Designing a minibinder against a Treponema primitia protein

The binder covers two helices of its target, the glycine turn that joins them and the edge of a nearby strand, a surface mixing hydrophobic, polar and charged side chains. The target is a putative plasmid stabilization system protein from Treponema primitia, possibly just one domain of it.

Target sequence: MRKIIWAKHGENAFDNILKYIIENSGSINASKVYDEIIGKIELLKSERVTTRKSQELLEIGINDVFEINVKPWKIYYKILNNNKLISIQYILDTRRNIEEVLLNLVIENKI

The starting design has 75 residues: MTRAEKRRIARKIMREFRRRGRSAFHLRFARLQVEAIAKGRISEEHLREFEEAFGPDDDEIDEEFEREIDEIFDE

Computed backbone of the complex, before any changes:
């Protein structure tokens, strides 16, 4: 089975999403979102599970980042260590300008 | 809502996430919630919804978690 690790900016993004929901919608709604995101990420522990690459990142020359959808969020990850390691790179709210957010992350060396 | 009531709800949150495992991420999410409670950033309506949705706070939590709650509530 693959091991899951979190890059710093992925952790921070998840924290910010959860903190926002906790403060604006309460712990019950935040727990539902937490469970959905974690549950989807847990599927990546299977070496047989792979999702498609991020089209937006491909268009700017980044070809090693995959995505999972958990509406309204996208989760970005890399597959490392000969398919034995998943590194969660970032989580973003797709109601934002995805291309702008991803470009800024690349410019800032955060993905 | 009283400080004691807020602490009781914080214990329920820690207990719930202890049951899901002791991974750093489960604890991190629990700490975010406890901090928001301690700093008054969650409405009383949402706190009562959480309390009503989960059963009695009968289980003990680890001393480590009790210390974490105390530290967060101290400032």
């Amino acid at each position: 089975m693959r091991k899951i690790i979190w890059a710093k900016h992925g952790e921070n993004a998840f924290d910010n999403i959860l903190k926002y929901i906790i403060e604006n919608s309460g712990s019950i709604n935040a727990s539902k979102v937490y469970d959905e995101i974690i549950g989807k990420i847990e599927l990546l522990k299977s070496e047989r599970v792979t999702t498609r690459k991020s089209q937006e990142l491909l268009e700017i020359g980044i070809n090693d980042v995959f995505e999972i959808n958990v509406k309204p969020w996208k989760i970005y990850y890399k597959i490392l260590n000969n398919n034995k390691l998943i590194s969660i790179q970032y989580i973003l709210d797709t109601r934002r300008n995805i291309e702008e957010v991803l470009l800024n992350l690349v410019i800032e060396n955060k993905i | 809502m009283t400080r004691a009531e807020k602490r009781r709800i914080a214990r329920k949150i820690m207990r719930e996430f202890r049951r899901r495992g002791r991974s750093a991420f489960h604890l991190r999410f629990a700490r975010l919630q406890v901090e928001a409670i301690a700093k008054g950033r969650i409405s009383e309506e949402h706190l009562r919804e959480f309390e009503e949705a989960f059963g009695p706070d009968d289980d003990e939590i680890d001393e480590e978690f009790e210390r974490e709650i105390d530290e967060i509530f101290d400032e």

All structures and binding outcomes here come from computation, not measurement. Each mutant is made from, and compared with, the best design so far, called the baseline. Changed positions always belong to the binder.

1. What comes of changing H to F at position 46, where histidine rests against the target's S25 and G26? The predicted effect is neutral, and the baseline stays. Phenylalanine covers the same residues and also reaches the target's N24. This turn seems to accept either ring, polar or not.

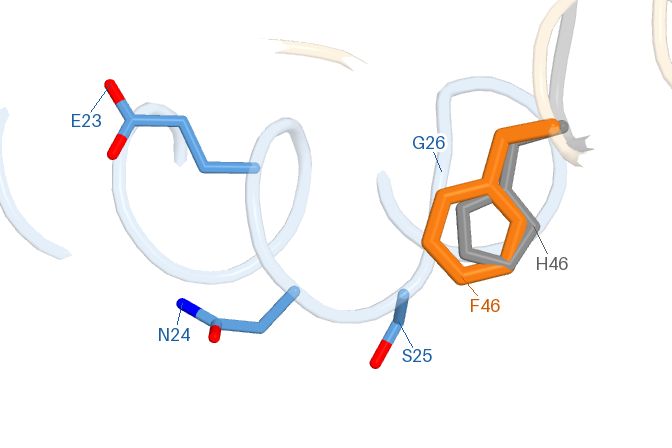
H to F at position 46 beside target N24, S25 and G26, with the old side chain gray, the new one orange and the target's residues blue. Here and below, any dashes link polar atoms that lie close in one sampled model; the discussion ignores those that don't recur across predictions.

2. Histidine 26 lies against the target's Y34 and hydrogen-bonds to it through both side chain and backbone, so what follows from H to A at position 26? The mutant outperforms by a large margin in silico and becomes the baseline. Alanine keeps only the backbone bond, while the binder's R20 now leans on Y34 and hydrogen-bonds to the target's S31. A small side chain probably leaves room for R20 to settle.

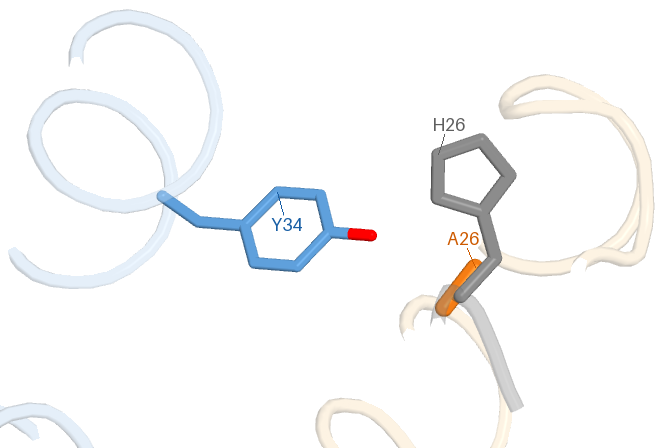
H to A at position 26, with target Y34.

3. F25 touches the target's W6, and F29 sits among its L18, I22, A30, S31 and Y34. How does the design respond to F to W at both positions 25 and 29? The predicted effect is strongly negative, and both changes are dropped. The binder can no longer be placed reliably on the target. Tryptophan's double ring may be too bulky, but the pair cannot show which position is responsible.

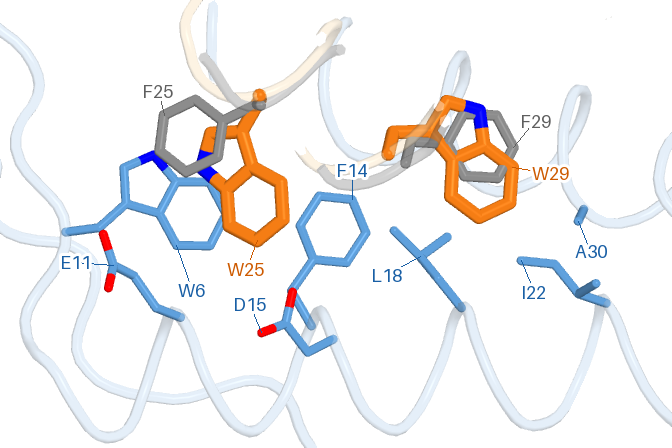
F to W at positions 25 and 29, with target W6, F14, L18 and I22.

4. What about L to A at position 32, where leucine lies along the target's D15? This mutant underperforms in silico and is set aside. Alanine loses D15 and only grazes the target's I22. Even a charged residue offers carbon atoms to rest against, and a methyl group is probably too short to reach them.

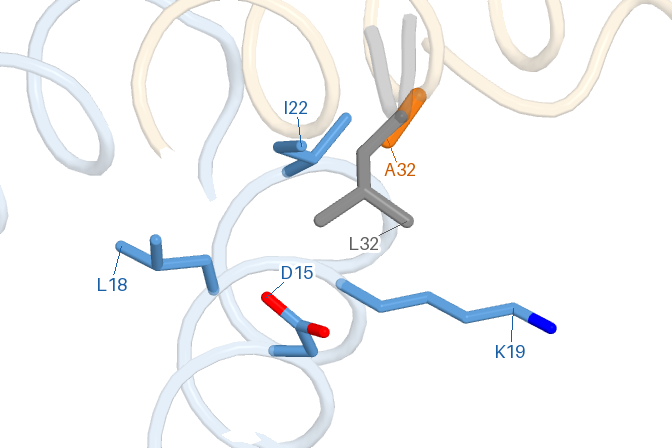
L to A at position 32, with target D15, L18 and I22.

5. How does F to H at position 25 fare, replacing the ring that meets the target's W6? The predicted effect is positive, making this the baseline. Histidine retains W6, reaches the target's I38 and hydrogen-bonds to its Y34. A more compact side chain that engages Y34 may fit this spot better than phenylalanine.

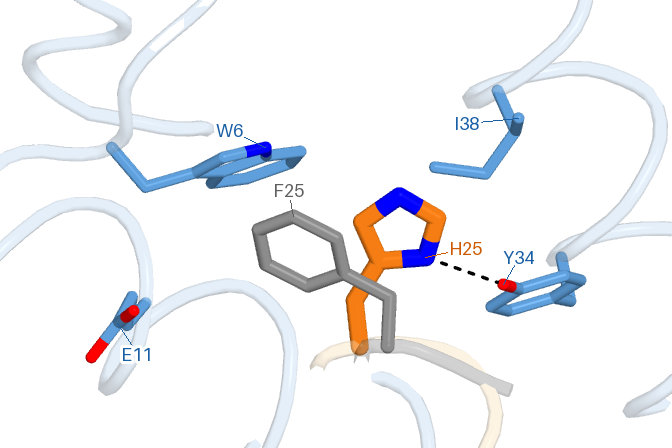
F to H at position 25, with target W6, Y34 and I38.

6. H25 now contacts the target's W6, Y34 and I38, while F50 covers its S27 and I28. What happens with H to P at position 25 together with F to A at position 50? In silico the pair outperforms the baseline, and both changes carry forward. Proline rests on Y34 alone. Alanine just brushes S27 and I28, and the binder's F54 now meets S27. Proline may steady the start of the second helix, or F54 may take over from the missing ring, but neither change can be credited separately.

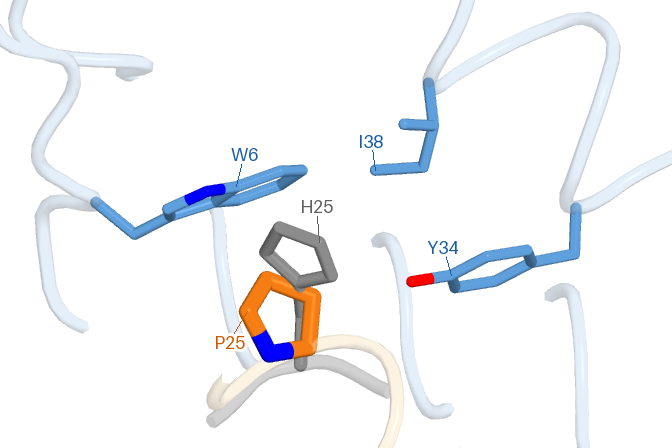
H to P at position 25, with target W6, Y34 and I38.

7. What is the effect of F to L at position 29, amid the target's L18, I22, A30, S31 and Y34? The mutant underperforms badly in silico, so phenylalanine stays. Leucine holds L18 and Y34 but loses the others, although the binder's Q33 now lies against the target's S27. Being hydrophobic is apparently not enough: this pocket between the helices seems to need the reach and flat shape of a phenyl ring.

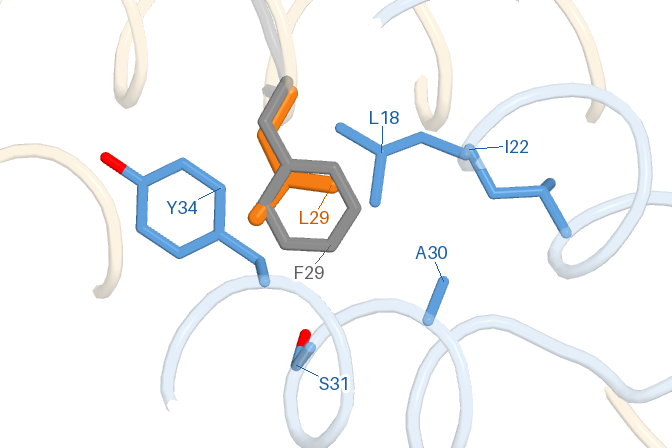
F to L at position 29, with target L18, I22, A30, S31 and Y34.

8. R20 leans on the target's Y34 and forms a salt bridge with its D35, while E49 skims its I28. Where do R to M at position 20 and E to N at position 49 lead? Their predicted effect is negative, and neither is kept. Methionine still meets Y34 but has no charge to pair with D35, and asparagine skims I28 as before. The lost salt bridge is the likelier cause, though it is not tested alone.

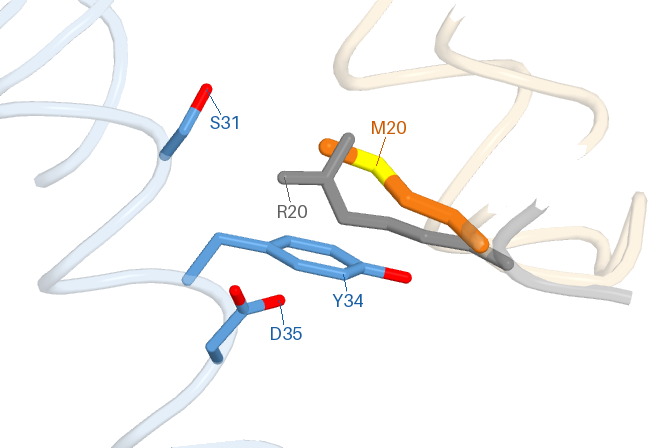
R to M at position 20, with target S31, Y34 and D35.

9. A26 bonds to the target's Y34 through its backbone, and R41 lies against the target's E23, near the like charge of its K19. What do A to V at position 26 and R to H at position 41 produce? The combination underperforms in silico and is discarded. Histidine hydrogen-bonds to E23 and avoids the charge repulsion. Valine keeps the backbone bond, but the binder's R20 comes off Y34. Crowding by branched valine is plausible, though either change could be to blame.

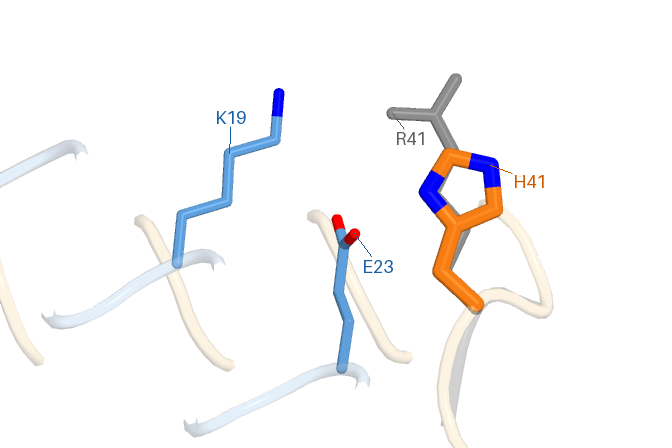
R to H at position 41, with target K19 and E23.

10. With F54 covering the target's S27 and I28, what does F to L at position 54 do? In silico the mutant is about level with the baseline, which stands. Leucine makes no lasting contact with the target, so this ring appears dispensable, perhaps because the binder's A53 also covers I28.

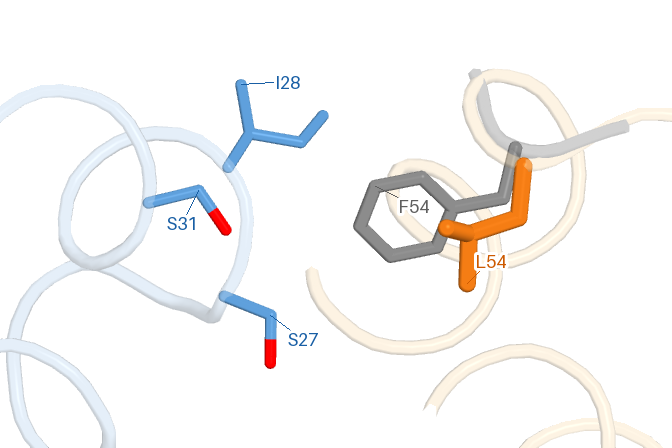
F to L at position 54, with target S27, I28 and S31.

11. E52, in the third helix, has no persistent contact with the target. What results from E to R at position 52? The predicted effect is positive, and the mutant becomes the baseline. Arginine also stays clear of the target, but the binder's E49 now sits against the target's I28. Reversing a charge in this acidic stretch may ease repulsion within the helix, although the contacts do not settle the reason.

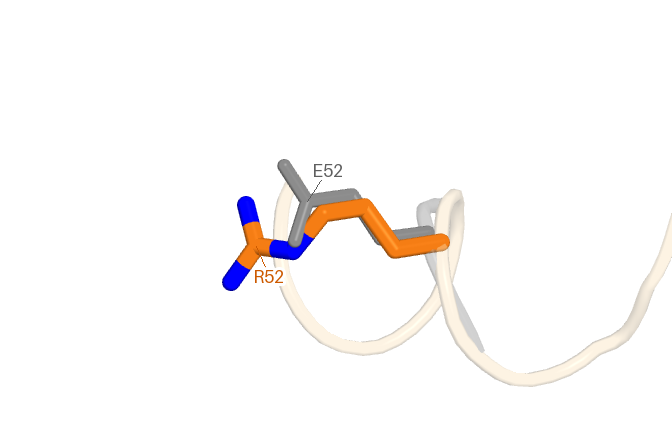
E to R at position 52, with no target residue near enough to draw.

12. How does the design take A to Q at position 26, where only the backbone bonds to the target's Y34? It underperforms in silico, and alanine remains. Glutamine lies against Y34 and adds a side-chain hydrogen bond to it. However, the binder's R20 gives up both Y34 and its salt bridge with the target's D35, bonding to the target's S31 instead. The new contact seems to displace more valuable ones.

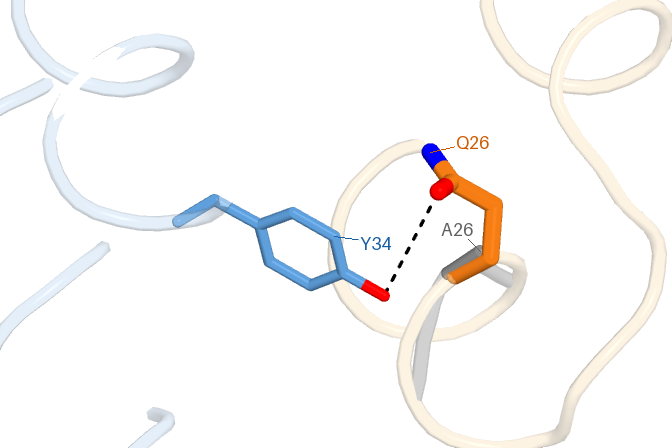
A to Q at position 26, with target Y34.

13. And A to D at position 26, the same backbone link to the target's Y34? The predicted effect is negative, leaving the baseline in place. Aspartate hydrogen-bonds to Y34, as does the backbone of the binder's P25. The binder's L32 reaches the target's L18, and its R41 pairs with the target's E23. Yet R20 again leaves Y34, as it does with valine and glutamine, suggesting that room for R20 matters more than extra bonds.

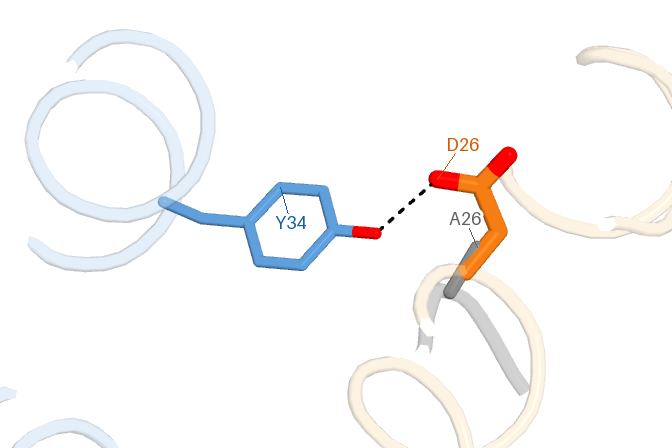
A to D at position 26, with target Y34.

14. R28 forms salt bridges with the target's E11 and D15, and F29 fills the pocket lined by its L18, I22, A30, S31 and Y34. What follows R to I at position 28 with F to Y at position 29? A large negative effect is predicted, and both changes are dropped. Isoleucine touches E11 but forms no salt bridge, and the binder's E49 leaves the target's I28. Tyrosine keeps the pocket contacts and adds hydrogen bonds to A30 and S31. Lost charge pairing, a hydroxyl in a snug pocket, or both could be responsible.

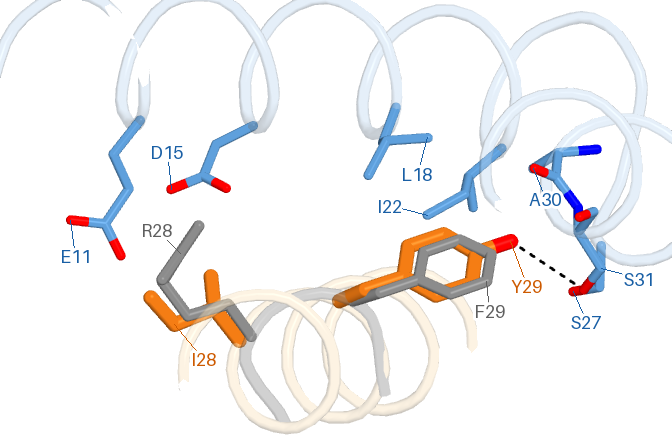
R to I at position 28 and F to Y at position 29, with target E11, D15, L18, A30 and S31.

15. What of I to L at position 42, a loop residue resting on the target's I22? The mutant underperforms in silico and is not retained. Leucine still touches I22, and the binder's R41 gains a salt bridge with the target's E23, so the contacts do not explain the result. Isoleucine's branching near the backbone may suit the loop better.

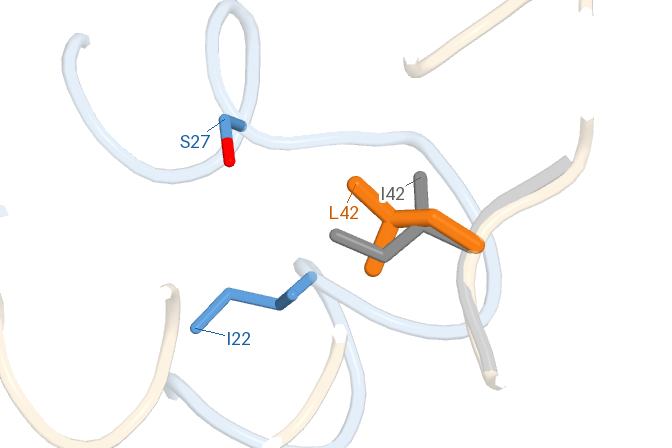
I to L at position 42, with target I22 and S27.

16. How does R to W at position 28 fare, where arginine pairs with the target's E11 and D15? The predicted effect is negative, so arginine stays. Tryptophan lies against the target's W6 and E11, and the binder's P25 reaches its I38, but the salt bridges vanish. As with isoleucine, a neutral side chain probably leaves this acidic patch without a partner.

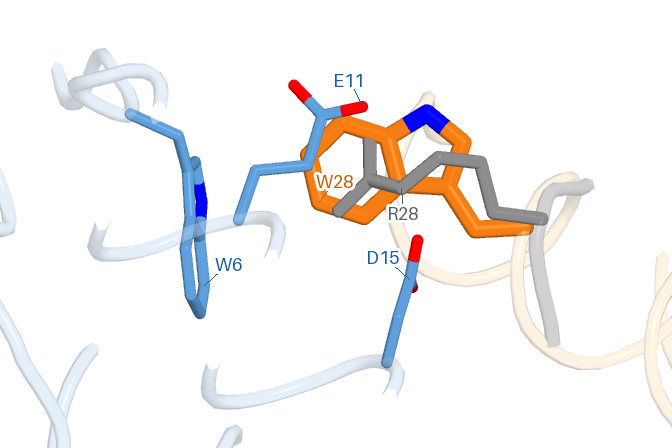
R to W at position 28, with target W6, E11 and D15.

The best design overall is mutant 11, which carries F to P at position 25, H to A at position 26, F to A at position 50 and E to R at position 52. It far outperforms the starting design in silico, and its interface is predicted with confidence.

Final sequence: MTRAEKRRIARKIMREFRRRGRSAPALRFARLQVEAIAKGRISEEHLREAERAFGPDDDEIDEEFEREIDEIFDE

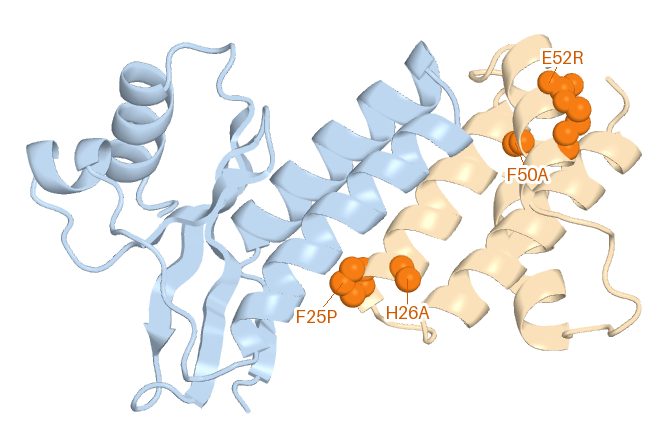
The final complex, with the target pale blue, the binder pale orange and side chains that differ from the start as orange spheres.

The predictions favor an interface centered on phenylalanine at binder position 29, in the pocket formed by the target's L18, I22, A30, S31 and Y34. Leucine there fares poorly, as do the paired mutants containing tryptophan or tyrosine. Arginines flank it, position 28 facing the target's E11 and D15, and position 20 facing its D35 and Y34. Beside Y34, the predictions favor a compact residue at 25 and alanine at 26, where larger side chains seem to crowd R20 even when they add hydrogen bonds.

Leucine at 32, against the target's D15, and isoleucine at 42, against its I22, are worth keeping. The third helix appears more tolerant at 46 and 54, accepts alanine at 50 alongside proline at 25, and is predicted to benefit from arginine at 52. The main things to avoid are reshaping the central ring, enlarging position 26 and trading the arginines' salt bridges for hydrophobic contact.